The starting design is a nanobody modelled against a largely helical face of a core-binding (CB) domain-containing protein from Bacillota.

Target sequence: MENPEQILIRMKEDILLRGLSKSTLESYPSKARIFSEYYKRPKKQLNEQDIRNFLCYLINEKKVAPATANNYSAAIRFLFAVRTYPTKAKNNPYPIPPG

Starting design: QVQLVESGGGLVQAGDSLRLSCAASGRSISLYDMAWFRQAPGKEREFVAAIIAVDDRTYYADSVRGRFTISKDNAKNTVNLRMNSLKSEDTAIYYCAARDFPGRGDPRRPESYDYWGQGTQVTVSS

Predicted starting complex, target first:
Amino acid sequence: MENPEQILIRMKEDILLRGLSKSTLESYPSKARIFSEYYKRPKKQLNEQDIRNFLCYLINEKKVAPATANNYSAAIRFLFAVRTYPTKAKNNPYPIPPG
Amino acid sequence: QVQLVESGGGLVQAGDSLRLSCAASGRSISLYDMAWFRQAPGKEREFVAAIIAVDDRTYYADSVRGRFTISKDNAKNTVNLRMNSLKSEDTAIYYCAARDFPGRGDPRRPESYDYWGQGTQVTVSS
């Protein structure tokens, strides 16, 4: 079972190694933490539909602005890239696109 | 599962500013809707301000809007209440409160909050 805080530590490290902004360093981990708490009982494989369901929850139930939902989408996709393909590794075939 | 400790209360003069802080321990504050409530002697606890976990939107009681500012500091794991232009009517015990994500119900109601600090006294003399 993955430890959510260990994943967030790797995410922060990857943000720093890629030279991303301080704004990203503060924003992405907190949004990833909220997404992970939404799926509090960890599912062994979260997929694209799980991301869509969470974003729909944010839009329809929590009534967040579209820009906020887009920021969550970006943070969550970065989280999945870190979980699947750590950047310190040699072969990262699915890099996160530049901002 | 989160513990909250308020600080920063005291005796001040009307018109002064004061900053309350609420230190959270146990879990990251980013997961919680956070609020400040207050209770004056002989009165019921009343809502002061809230900040919502998912997007940091804020709510204020009409009596404090424009004078008080709620904010949180994720690095220090604190929620703060900056109180400007204090009035004698602001005299109360101020309580920090938190509720788990996903928060349900009106964030201005004390019944929607699960975790409470012990309170800090603010006294405003005229």

Nothing here was measured in a lab: every structure and every effect is a computational prediction. Numbering is sequential along each chain, not by an antibody scheme.

The binder's CDR1 lies along the target helix bearing Arg33, Ile34 and Glu37. Its CDR2 meets target Leu58, Lys62 and Val64, and its CDR3 sets Phe101 against target Ile34, Glu37, Tyr38 and Tyr57. Each variant is made from, and compared with, the best design so far, called the current lead.

The first mutation, L31F, enlarges a CDR1 leucine that rests on target Arg33, Ile34 and Glu37. Once it is made, the binder is predicted to grip more loosely than the starting design. No reliable pose emerges, so crowding by the rigid ring is only a possible explanation.

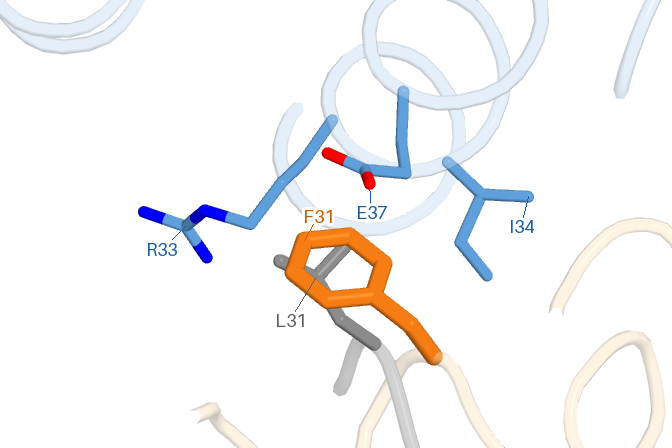
L31F beside target Arg33, Ile34 and Glu37, with the old side chain gray, the new one orange and target residues blue. Throughout, dashed lines are the polar contacts of just the one model drawn; the description keeps to bonds found in a majority of the models.

V54S alters a CDR2 valine that nestles against target Leu58, Lys62 and Val64 while its backbone hydrogen-bonds to Tyr72. In predicted binding, this is a large step backward. The pose becomes uncertain, but a small, polar serine probably cannot cover this greasy patch.

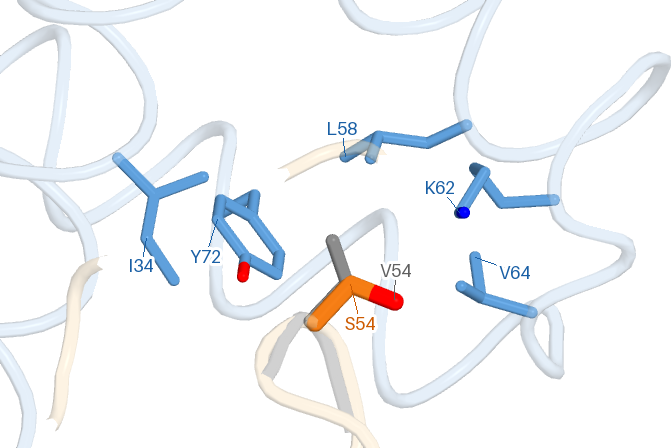
V54S laid onto the earlier pose, with target Ile34, Leu58, Lys62, Val64 and Tyr72.

R27Y replaces a CDR1 arginine that forms a salt bridge with target Glu37, close to the like charge of target Lys40. The modelled complex appears far less stable than the current lead and has no dependable pose. The salt bridge presumably outweighs any repulsion from the lysine.

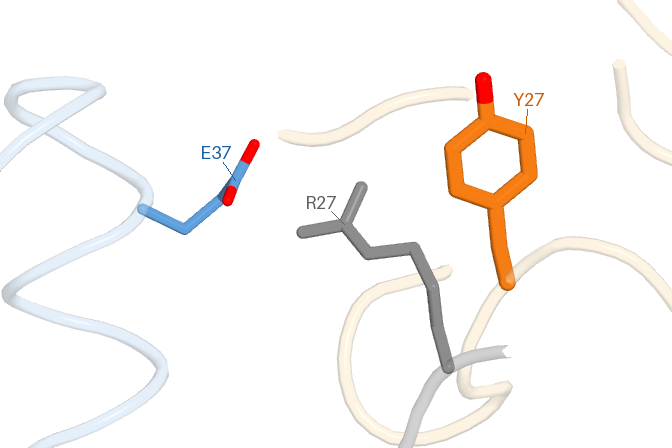
R27Y with target Glu37.

G103W puts tryptophan in place of a CDR3 glycine whose backbone hydrogen-bonds to target Lys62. The binder is expected to hold on more loosely. That bond survives and others form, including a salt bridge from binder Asp33 to target Lys62, but CDR1 loses contacts with target Arg33 and Ile34. Accommodating the bulk may shift the whole binder.

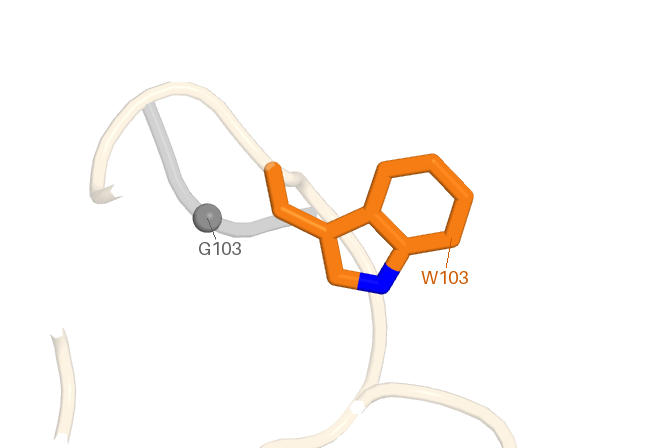
G103W, with the old binder laid onto the new pose and no target residue near enough to draw.

G103S gives the same glycine a small hydroxyl side chain. For predicted binding this is an improvement, and the variant becomes the current lead. Ser103 hydrogen-bonds to target Lys62 and, through its backbone, to Tyr57, while binder Pro102 settles against target Tyr38. Some CDR1 contacts with target Arg33 are lost here too, but serine seems to add polar bonding without tryptophan's bulk.

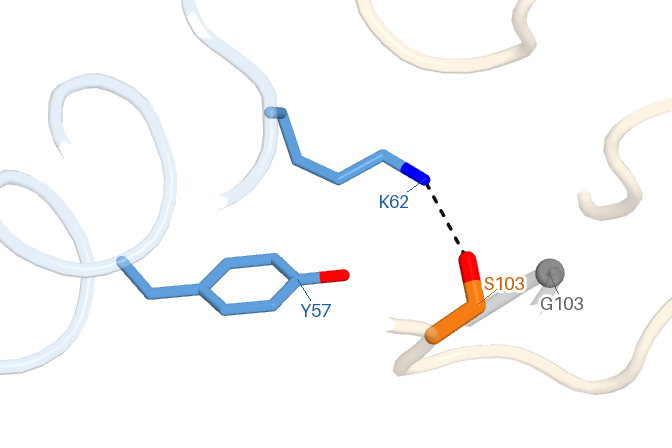
G103S with target Tyr57 and Lys62.

R104S shortens a CDR3 arginine that lies against target Glu61 and forms a salt bridge with it. Carrying this mutation, the modelled complex appears less stable. Serine still hydrogen-bonds to the glutamate, but a neutral bond probably cannot replace both the charge pairing and the packing.

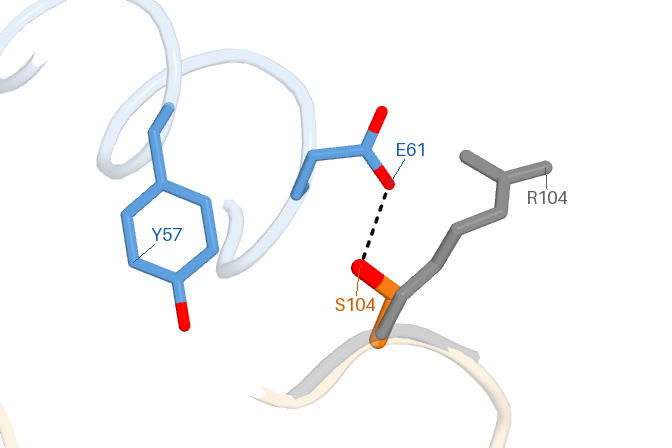
R104S with target Tyr57 and Glu61.

P102R exchanges the CDR3 proline that leans on target Tyr38 and Tyr57. The binder is predicted to grip more tightly, so P102R joins G103S in the current lead. Arg102 forms a salt bridge with target Glu37 and hydrogen-bonds to its backbone. CDR1 regains contacts with target Arg33, although binder Asp33 loses its salt bridge. A positive charge likely suits this acidic spot.

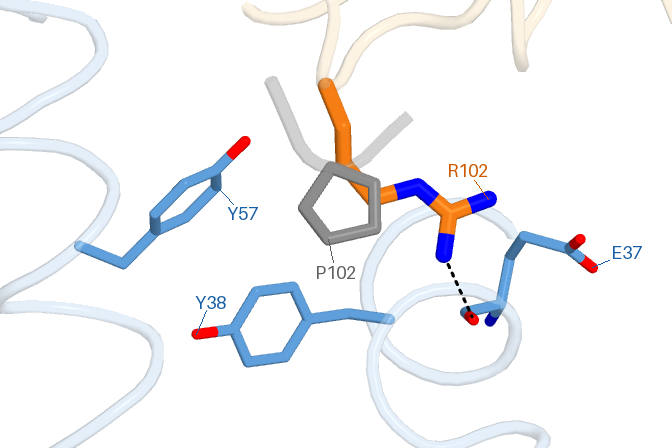
P102R with target Glu37, Tyr38 and Tyr57.

V54E places an acid where valine touches target Leu58, Lys62 and Val64. In terms of computed binding, it is a major setback. Glu54 gains a salt bridge to target Lys62 and a hydrogen bond to Tyr57, though it leaves Val64. These new bonds probably do not repay the cost of stripping water from a charge in a hydrophobic site.

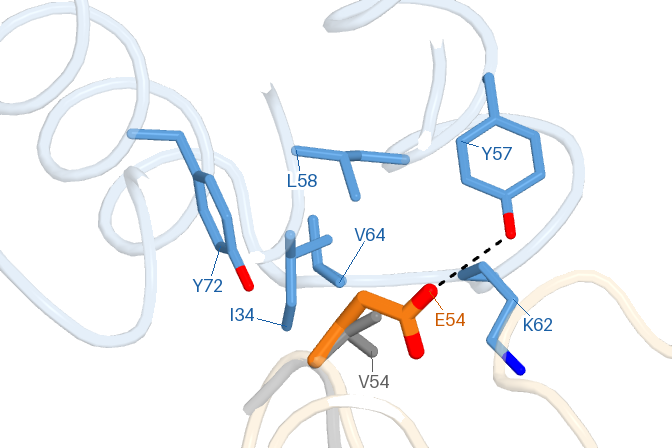
V54E with target Ile34, Tyr57, Leu58, Lys62, Val64 and Tyr72.

S30F changes a CDR1 serine that touches the target's own Ser30 and hydrogen-bonds to its Arg33. The predicted complex looks less stable. The ring spreads over target Ser30, Arg33 and Ile34, but the hydrogen bond disappears, as does the salt bridge from binder Arg27 to target Glu37. The larger residue seems to dislodge its neighbours.

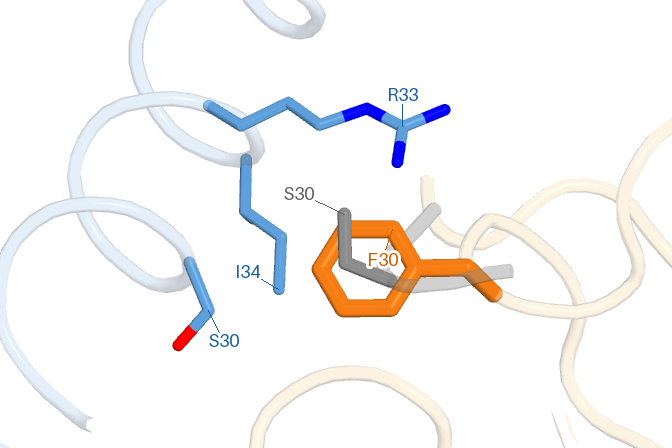
S30F with target Ser30, Arg33 and Ile34.

L31I moves the branch point of the leucine lying on target Arg33, Ile34 and Glu37. The expected grip is about as tight as before, and the current lead stays. Isoleucine loses touch with target Ile34 but keeps the other contacts, suggesting that an aliphatic residue of this size suffices.

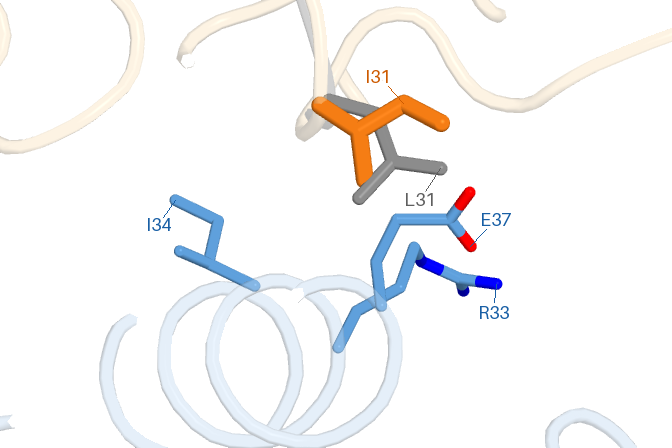
L31I with target Arg33, Ile34 and Glu37.

S28A removes the hydroxyl from a CDR1 serine that touches and hydrogen-bonds to target Arg33. In predicted binding it is neither a gain nor a loss, and it is not kept. Alanine retains the packing, so the hydrogen bond apparently contributes little.

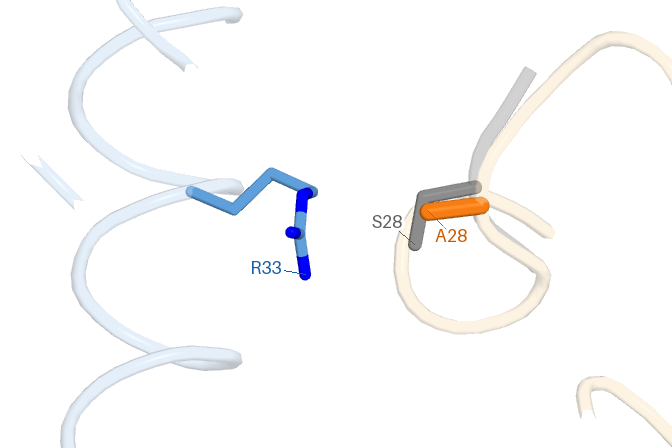
S28A with target Arg33.

F101Y adds a hydroxyl to the CDR3 phenylalanine that sits among target Ile34, Glu37 and Tyr38 and bonds to Lys62 through its backbone. The modelled complex appears as stable as the current lead, which stands. Tyrosine hydrogen-bonds to the backbone of target Ile34 and Tyr38, but packing on Tyr38 is lost, along with binder Ser103's backbone bond to target Lys62. These changes may cancel.

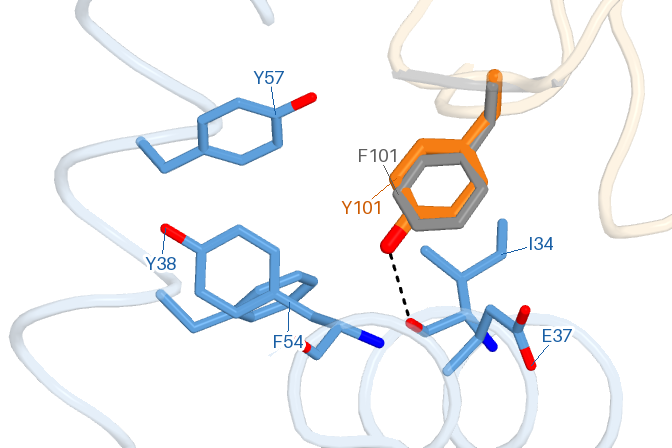
F101Y with target Ile34, Glu37, Tyr38, Phe54 and Tyr57.

R102K swaps the arginine paired with target Glu37 for another positive residue. The binder is predicted to hold about as tightly, and arginine stays. Lysine only grazes target Glu37, Tyr38 and Tyr57, which suggests that nearby positive charge matters more than arginine's particular bonds.

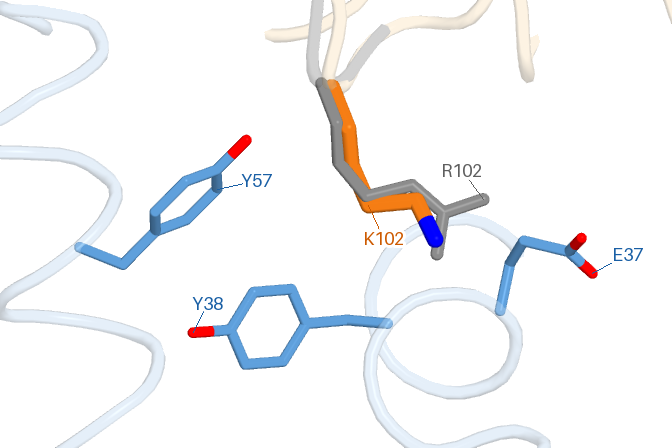
R102K with target Glu37, Tyr38 and Tyr57.

V54R brings a long, positive side chain to valine's place against target Leu58, Lys62 and Val64. Predicted binding falls far behind the current lead, and the binder cannot be placed with confidence. Arginine is plausibly too large and polar for the patch, and target Lys62 may repel it.

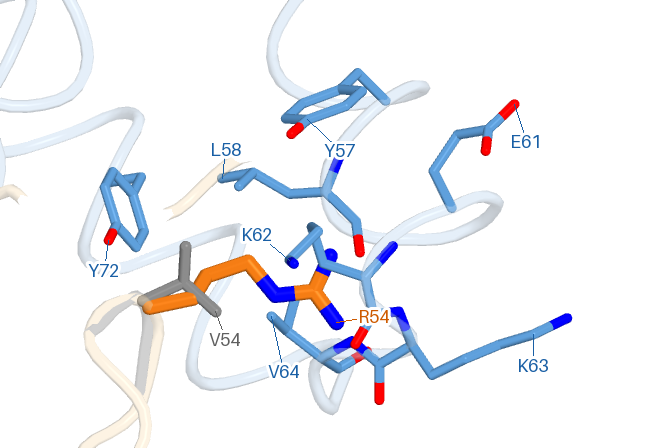
V54R laid onto the earlier pose, with target Tyr57, Leu58, Glu61, Lys62, Lys63, Val64 and Tyr72.

S30E turns the binder serine facing target Ser30 and Arg33 into an acid. The computed complex appears about equally stable, so the current lead is unchanged. Glutamate hydrogen-bonds to target Ser30 and forms a salt bridge with Arg33. Unlike phenylalanine it spares its neighbours' contacts, but its bonds may merely substitute for serine's.

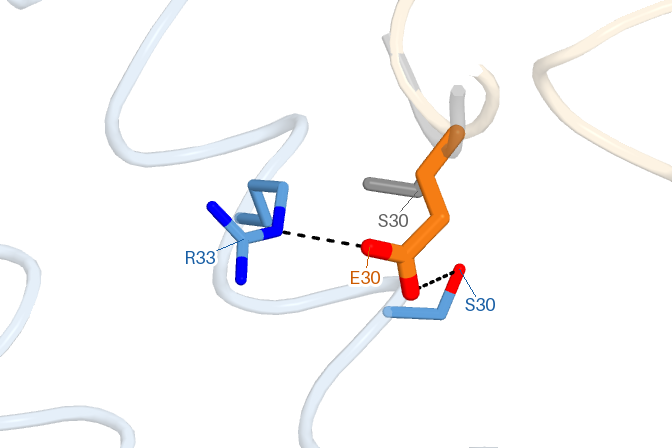
S30E with target Ser30 and Arg33.

R102Y trades the arginine bonded to target Glu37 for a neutral aromatic residue. Once it is made, the predicted grip is much looser. Tyrosine only brushes target Tyr57. It seems to offer neither the charge of arginine and lysine nor the compact fit of the original proline.

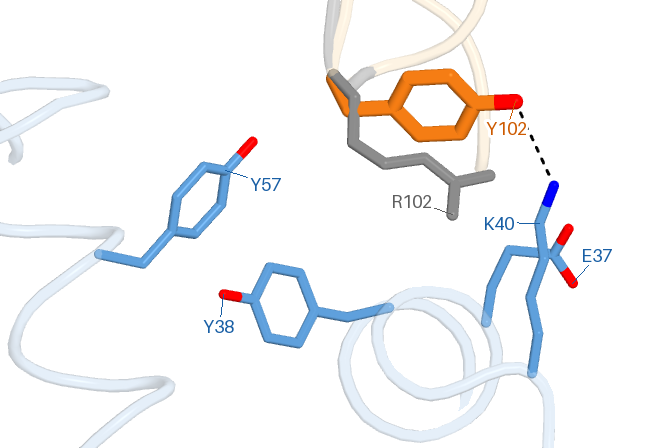
R102Y with target Glu37, Tyr38, Lys40 and Tyr57.

D55E lengthens a CDR2 aspartate that rests on target Val64. For modelled binding, this is a step backward. Glutamate keeps that contact, but binder Arg57 loses its hydrogen bond to the backbone of target Lys62. The shorter acid may help hold the loop in position.

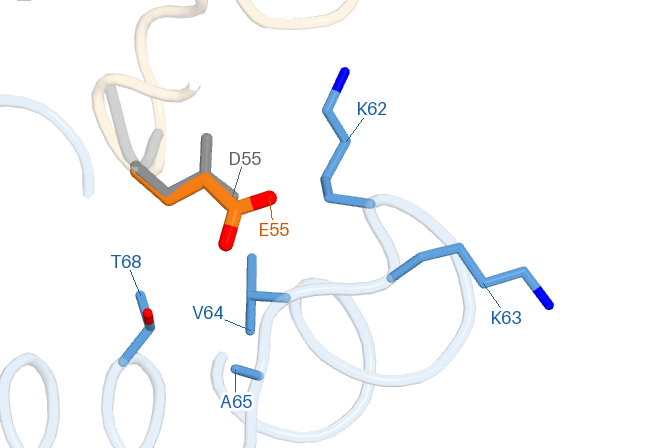
D55E with target Lys62, Lys63, Val64, Ala65 and Thr68.

V54P substitutes proline for the valine that packs against target Leu58, Lys62 and Val64 and bonds to Tyr72 through its backbone. The predicted complex appears much less stable. Proline touches target Ile34, Leu58, Lys62 and Tyr72, but the backbone bond and the Val64 contact vanish, and CDR1 loses packing. Being nonpolar is apparently not enough, perhaps because proline lacks an amide hydrogen and constrains the loop.

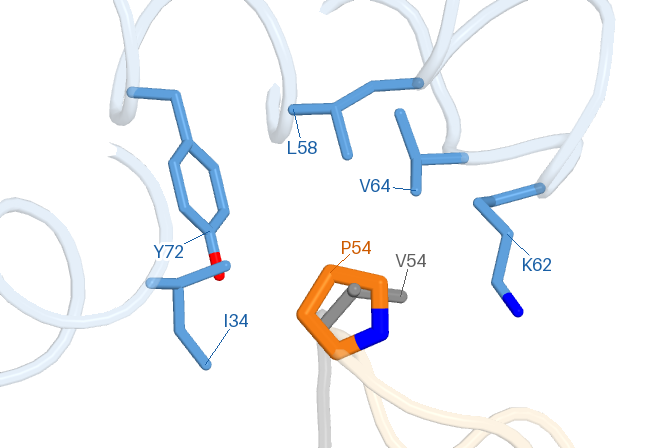
V54P with target Ile34, Leu58, Lys62, Val64 and Tyr72.

F101L replaces the ring lying on target Ile34, Glu37 and Tyr38 with a smaller aliphatic group. The binder is expected to grip more loosely than the current lead. Leucine reaches the same residues and adds a backbone bond to target Tyr57, yet binder Ser28 and Ser30 lose contacts with target Arg33. An aromatic ring may seat the binder so that CDR1 stays engaged.

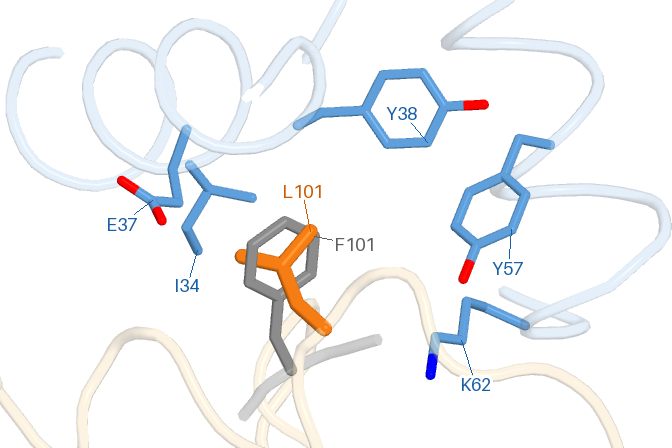
F101L with target Ile34, Glu37, Tyr38, Tyr57 and Lys62.

The best design overall carries G103S and P102R. It is predicted to bind far better than the starting design, and its interface is modelled with confidence.

Final design: QVQLVESGGGLVQAGDSLRLSCAASGRSISLYDMAWFRQAPGKEREFVAAIIAVDDRTYYADSVRGRFTISKDNAKNTVNLRMNSLKSEDTAIYYCAARDFRSRGDPRRPESYDYWGQGTQVTVSS

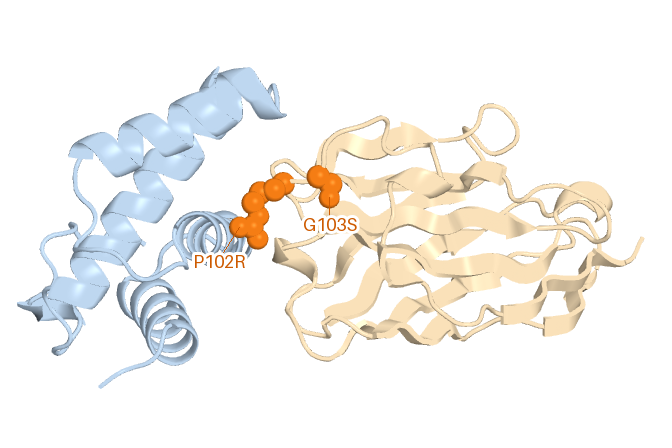
The final complex, with the target pale blue, the binder pale orange and the side chains changed by P102R and G103S as orange spheres.

Against this target, the predictions favor hydrophobic anchors flanked by complementary charges. Binder position 54 is best served by valine, which covers target Leu58 and Val64 and keeps a backbone bond to Tyr72; serine, glutamate, arginine and proline all cost heavily. Position 101 prefers an aromatic ring beside target Ile34, and position 31 takes leucine or isoleucine. The target's acids call for positive partners: binder Arg27 and an arginine or lysine at 102 near target Glu37, and binder Arg104 at target Glu61. Serine is favored at binder position 103 and aspartate at 55, while 28 tolerates alanine and 30 tolerates glutamate.

The predictions argue against aromatic residues at binder positions 27, 30, 31, 102 and 103. They also caution against judging a mutation by its new bonds alone, since a salt bridge can come with a buried charge or with lost contacts in another loop.